How can a small protein grip a surface that mixes greasy side chains, backbone groups in need of hydrogen bonds, and acidic residues? That is the problem posed by this site on a 3-hydroxyacyl-CoA dehydrogenase family protein from Halostagnicola sp. A-GB9-2. Every structure and outcome here comes from computation, and nothing has been measured.

Target: MQITVLGAGSMGHGIAQVSAMAGHDVVLRDINSEFVEDGLEGIRDNLQGGVDRDKVTETEMADTLARIEGTTDLEAAVEDADLVVEAVPEDMDLKQEVFADVEAAAGEETVIASNTSSL

Starting binder, 66 residues: QRIYVYLRDERLSKYFAVLDAGGAFYVQDRETGEATPVEEAPLSEEDKRIVLRYLRRFNRIWRAAQ

This is the structural model for those sequences.
Amino acid sequence: MQITVLGAGSMGHGIAQVSAMAGHDVVLRDINSEFVEDGLEGIRDNLQGGVDRDKVTETEMADTLARIEGTTDLEAAVEDADLVVEAVPEDMDLKQEVFADVEAAAGEETVIASNTSSL
Amino acid sequence: QRIYVYLRDERLSKYFAVLDAGGAFYVQDRETGEATPVEEAPLSEEDKRIVLRYLRRFNRIWRAAQ
């Protein structure tokens, strides 16, 4: 399945990592490439820590990283997604804008979810 | 942790579908914040099936990702 994560901060890249470790294809998207690159580096660092502690094999790390793609292009990130998980900052106007943009670009059967502590 | 799943049907747009940390399925009123187990929600049987379809599809993907 393809899972798209919107927001490459600590919550977002954590979701991307776990999803890719489960064998899904993952797109990690944020508004600029520096945020995406930081998120991907965070995932690599976490996986390396798992390898160092014998919780993850080197092969599992390589396979996991190979399933993760970074982008800044929202429409391309969501148009083929089975699941979109929104992990942007807790700003209701921002979350509402993101939802509207995702709904416009995603397929009809795409599930859209928010991983937040409260709404 | 709760996961809020958007219901893309306009008849259900005032609600979130909710998966709680224990795996239980709820419907939450977006205005009042009141959460009710799906089976006890003030919804038609058709609307309950729609909510459960969203939650089961999400839960299948999400459990595999955890």

The binder lays its first strand along the target's I112 to T116 and rests its helix on the target's L83, V111 and their neighbors. Each round mutates the parent, the best design so far, and is judged against it.

## Round 1

What does Y54W do in the binder's helix? It is strongly favored by the calculation and becomes the parent. Tyrosine makes no lasting contact, whereas tryptophan lies against the target's E109 and V111. The larger ring probably reaches surface that tyrosine leaves uncovered.

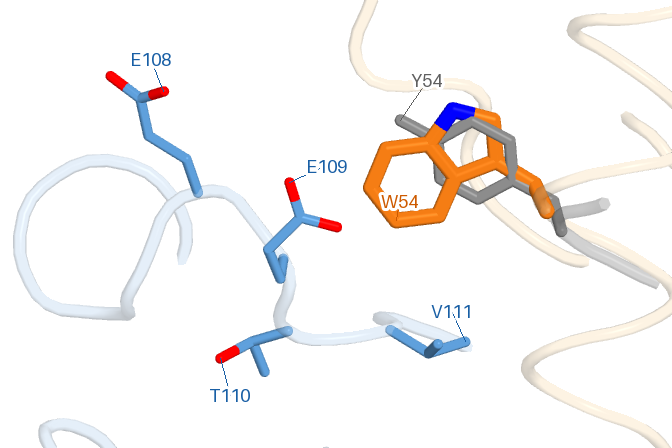
Y54W near target E109 and V111, with the old side chain gray, the new one orange and target residues blue. The close-ups each come from a single predicted structure, whose polar contacts are dashed; the text goes by what most predictions agree on, which may be fewer bonds.

## Round 2

How do W54Y, I61L and A65I, all in the helix, fare together? They are expected to reduce affinity sharply. Position 61 trades the target's I3 and D82 for M1 and V111, and I65 adds the target's I3 and V18. Losing the tryptophan's contacts is a likely cause, given round 1.

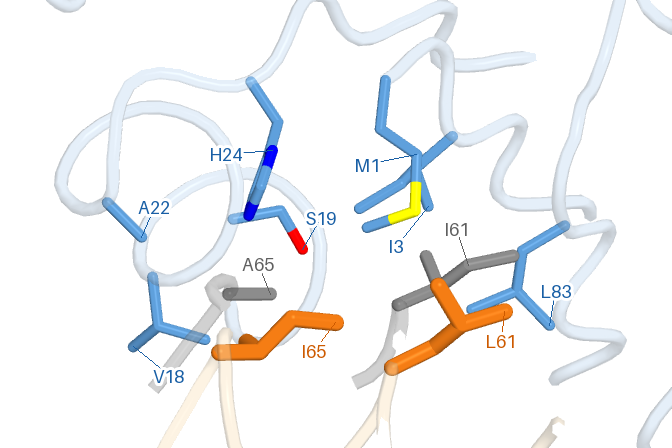
I61L and A65I near target M1, I3, V18, S19 and L83.

## Round 3

What about the loop mutations Y6F and R30K, with A65I? The calculation shows no clear preference, so the parent stays. F6 keeps tyrosine's contacts with the target's F99 and I112, and K30 reaches Q96. The binder's R8, however, loses its hydrogen bond to the E103 backbone, so gains and losses may cancel.

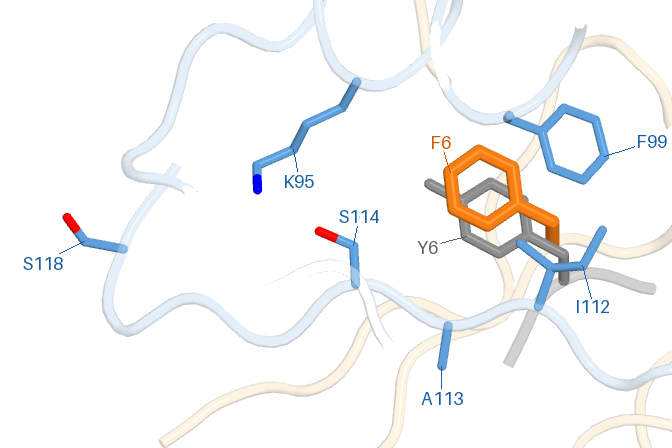
Y6F near target F99 and I112.

## Round 4

What follows from I3L and F16L in the strands, with I61E in the helix? Predicted affinity is about unchanged. The binder's L3 still touches the target's N115, and neither residue at 16 makes steady contact. E61 exchanges the target's I3, D82 and L83 for M1; the contacts do not explain why this is tolerated.

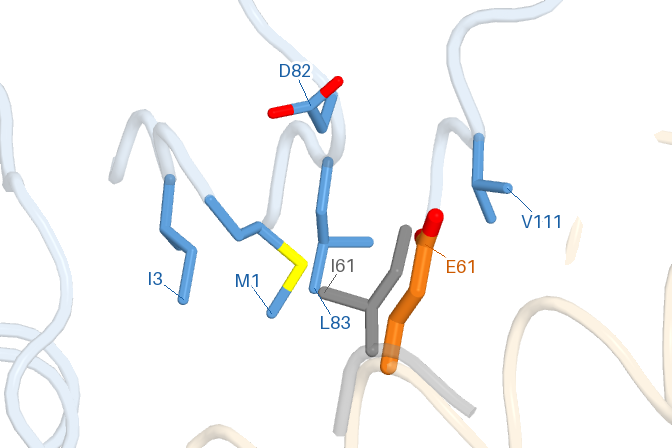
I61E near target M1, I3, D82 and L83.

## Round 5

How does the binder take Y4F and V5M in its first strand, plus Q66M at its end? The calculation rates it level with the parent. F4 retains the backbone bond to the target's S114 and swaps S117 for L119. M5 settles against V111, while position 66 still only grazes the target.

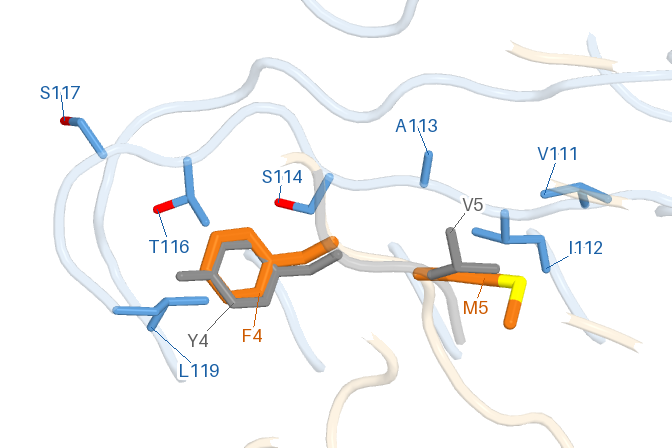
Y4F and V5M near target V111, S114, T116 and L119.

## Round 6

What happens with R2F and Y4L in the strand and R57H in the helix? The set is strongly disfavored by the calculation. The binder shifts, and F2 gains a backbone bond to the target's T116. But H57 lacks arginine's salt bridge to E109, and R8 loses its own to E103, which may outweigh the gain.

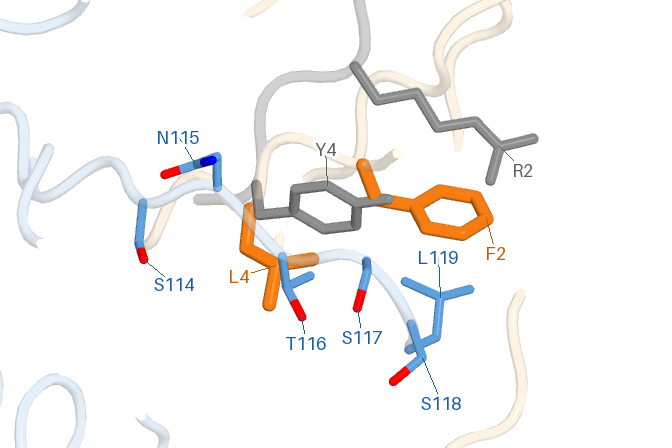
Y4L and R2F near target S114, T116 and L119.

## Round 7

What does R57N do alone? It is expected to reduce affinity. Arginine pairs with the target's E109, hydrogen-bonds to its backbone and leans on V111, whereas the short, neutral asparagine holds nothing steadily. The binder moves again, suggesting that R57 helps fix its position.

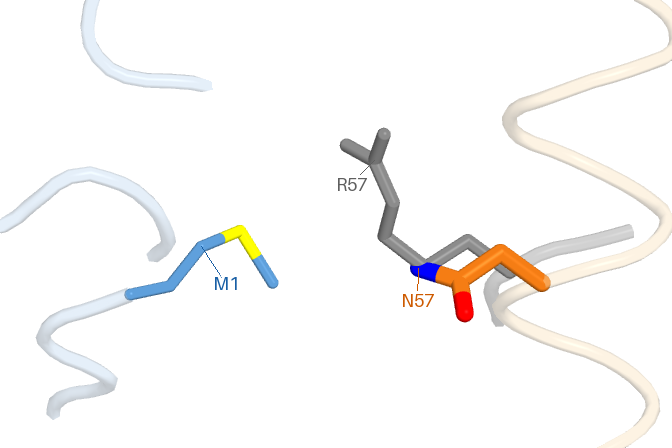
R57N near target M1, with the old binder overlaid on the new pose.

## Round 8

And A65I by itself, near the helix's end? The calculation is essentially indifferent. Isoleucine keeps the target's S19 and adds I3 and V18, but the backbone bond to H24 goes, and the binder's W62 leaves the target's I15. The extra bulk seems merely to exchange contacts.

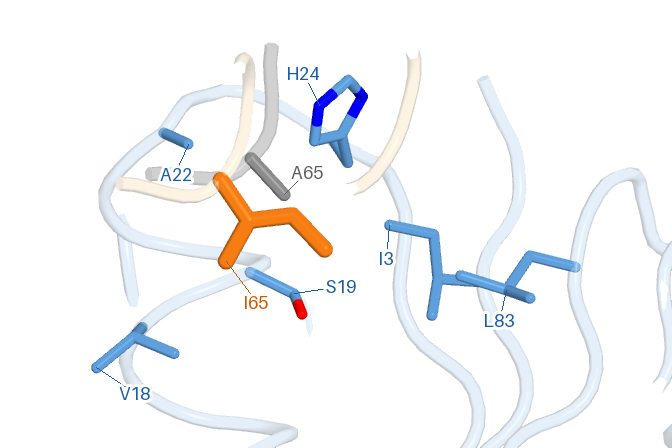
A65I near target I3, V18, S19 and H24.

## Round 9

How do Y4F, I61S and A64K combine? The calculation disfavors them. K64, in the helix, gains a backbone bond to the target's H24, but little S61 gives up the target's I3, D82 and L83 for M1. That loss alone is an uncertain explanation, since E61 shares it in round 4.

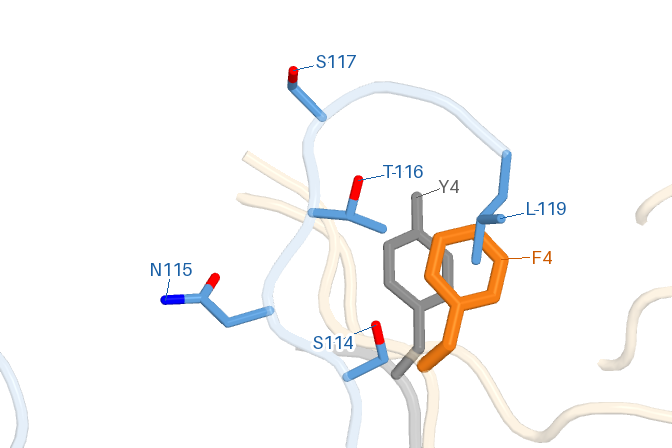
Y4F near target S114, T116 and L119.

## Round 10

What is the effect of Y6F alone, which removes one hydroxyl? Affinity is predicted to fall. The ring still meets the target's F99 and I112, and the backbone bond to I112 survives. Only the binder's Y4 loses a contact, with S117, so the cause is unclear.

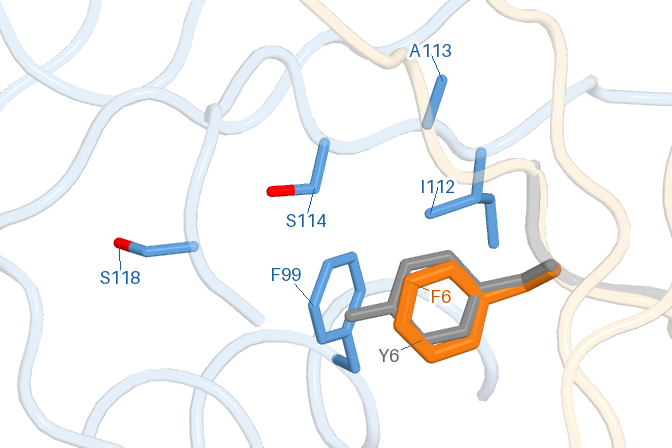
Y6F near target F99, I112 and S114.

## Round 11

Where do Y4F, R57K and A64F leave the design? Its computed affinity is close to the parent's. Lysine preserves arginine's salt bridge and backbone bond with the target's E109, along with the V111 contact, so a long, positive side chain appears sufficient. F64, like alanine, only brushes A22 and H24.

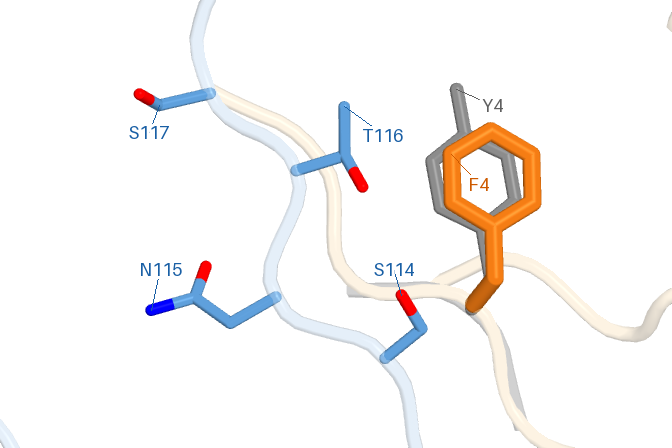
Y4F near target S114, T116 and S117.

## Round 12

What comes of R2Q, Y4F and I61V? A large drop in affinity is expected. Q2 stays marginal, and F4 behaves as in round 5. V61 keeps the target's L83 and gains M1 but loses I3 and D82, while the binder's W62 leaves I15. These modest changes do not readily explain so large a drop.

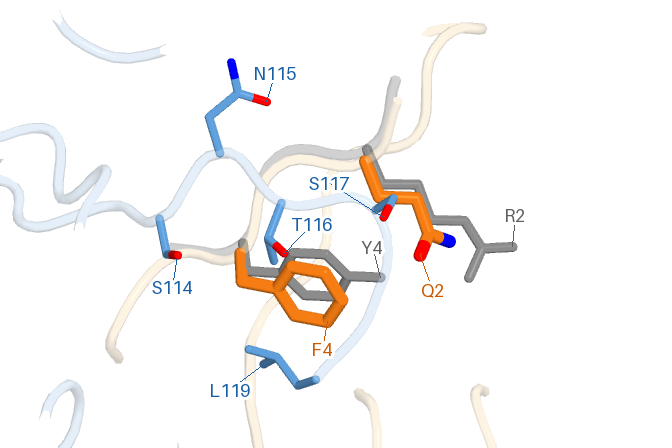
Y4F and R2Q near target S114, N115, T116 and L119.

## Round 13

How do the strand mutations Y4L and V5F fare with R30H? They are disfavored by the calculation. F5 gains the target's V111 and A113, and H30 hydrogen-bonds to Q96. Yet L4 leaves T116, and the binder's W54 loses E109 and V111, perhaps because F5 competes for the same surface.

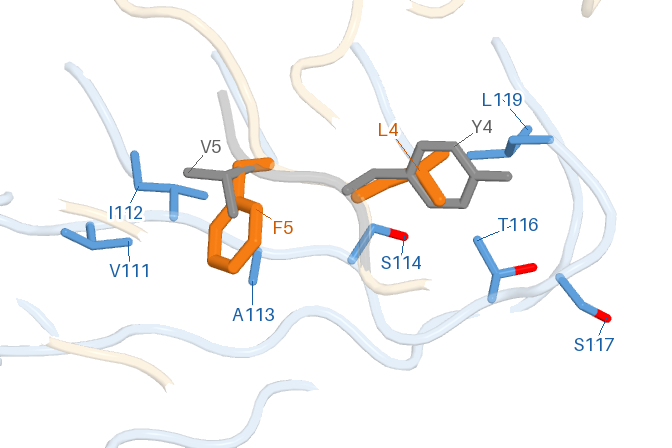
Y4L and V5F near target V111, A113, S114 and L119.

## Round 14

Does Y4F matter on its own? It leaves predicted affinity much the same. The ring stays on the target's T116 and moves from S117 to L119, with the backbone bond to S114 intact. The hydroxyl appears dispensable here.

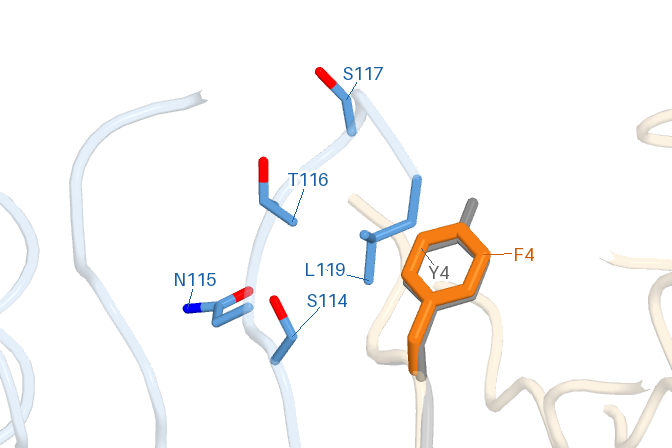
Y4F near target S114, T116, S117 and L119.

## Round 15

What does R8P do in the loop after the first strand? The calculation strongly disfavors it. Arginine forms a salt bridge with the target's E103 and hydrogen-bonds to the backbone of E103, G107 and T110. Proline, with no charge or hydrogen to donate, only skims E103, so the loop probably loses its anchor.

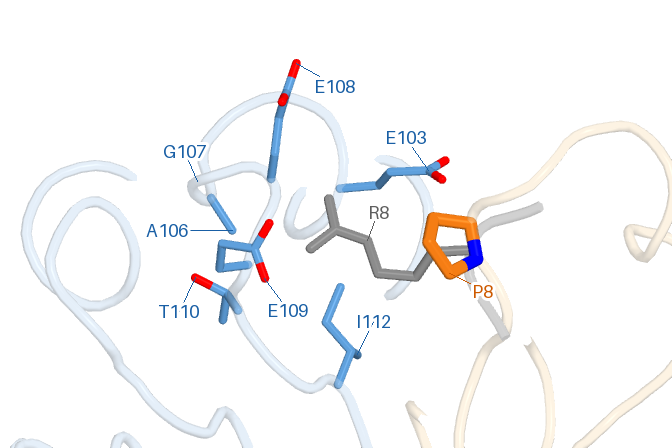
R8P near target E103, G107 and T110.

## Round 16

What if R57E reverses a charge in the helix? It is expected to reduce affinity greatly. The salt bridge to the target's E109 disappears, the binder shifts, and R8 loses its bridge to E103. Repulsion from E109 may explain why glutamate fares worse than asparagine.

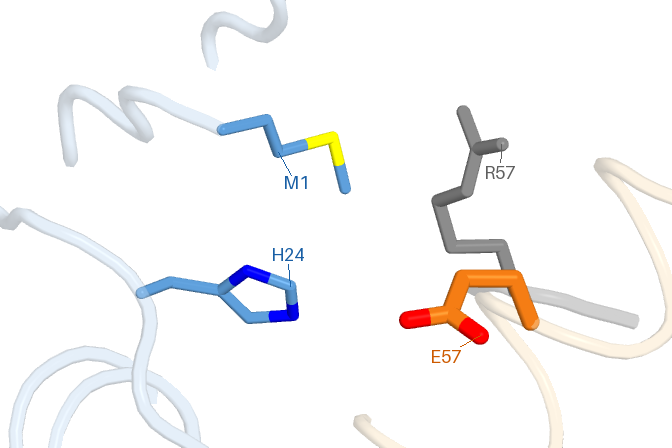
R57E near target M1 and H24, with the old binder overlaid on the new pose.

## Round 17

How does the binder respond to R2W, V5T and Y6F? Predicted affinity falls steeply. W2 spreads across target residues including M11, I15 and V85, and the binder moves. T5 takes over position 6's contact with F99 and its backbone bond to I112, while R8's salt bridge breaks. The strand appears to slip out of register.

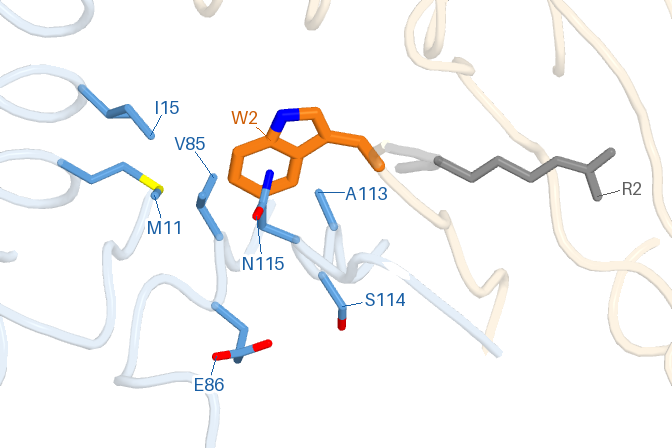
R2W near target M11, I15, V85 and N115, with the old binder overlaid on the new pose.

## Round 18

What results from Y6F, I61M and A64S? They are expected to enhance affinity and are carried forward. Flexible M61 keeps the target's D82 and L83, trading I3 for M1 and V111. S64 hydrogen-bonds to H24, which alanine only grazes, and F6 adds E103. Since Y6F alone is disfavored, the helix mutations may drive the gain, but neither is tested alone.

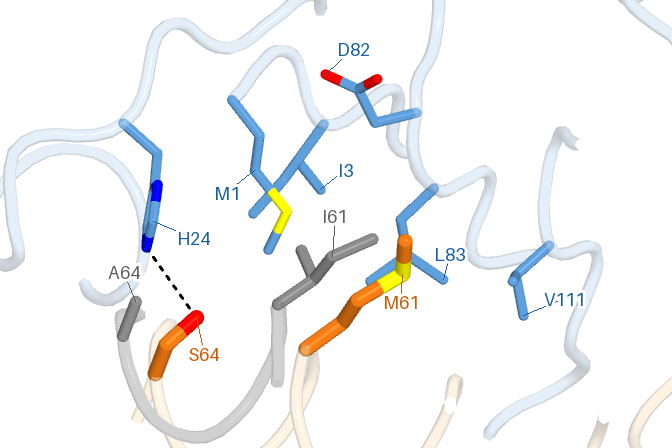
I61M and A64S near target M1, H24, D82, L83 and V111.

## The resulting design

The best design carries Y6F, Y54W, I61M and A64S. The calculation strongly favors it over the start and models its interface with confidence.

Final binder: QRIYVFLRDERLSKYFAVLDAGGAFYVQDRETGEATPVEEAPLSEEDKRIVLRWLRRFNRMWRSAQ

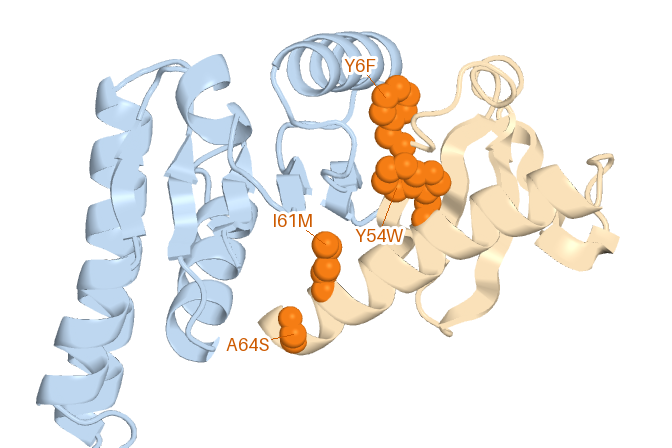
The final complex, with the target pale blue, the binder pale orange and side chains that differ from the start as orange spheres.

## What this target asks for

The predictions favor a binder strand paired in register with the backbone of the target's I112, S114 and T116, with aromatic rings at binder positions 4 and 6. Tyrosine or phenylalanine serves at 4, whereas phenylalanine at 6 depends on context.

They also favor positive charges facing the target's acids: arginine at 8 for E103, and arginine or probably lysine at 57 for E109. In the helix, tryptophan at 54 over the target's V111 gives the clearest gain, and F58 and W62 cover the nearby hydrophobic surface. Methionine at 61 and serine at 64 are supported only as part of a combination.

The calculations argue against proline at 8, against neutral or acidic residues at 57, and against returning to tyrosine at 54. Large aromatics at 2 appear only in disfavored, shifted designs, a warning that added contacts may not repay the loss of an anchor.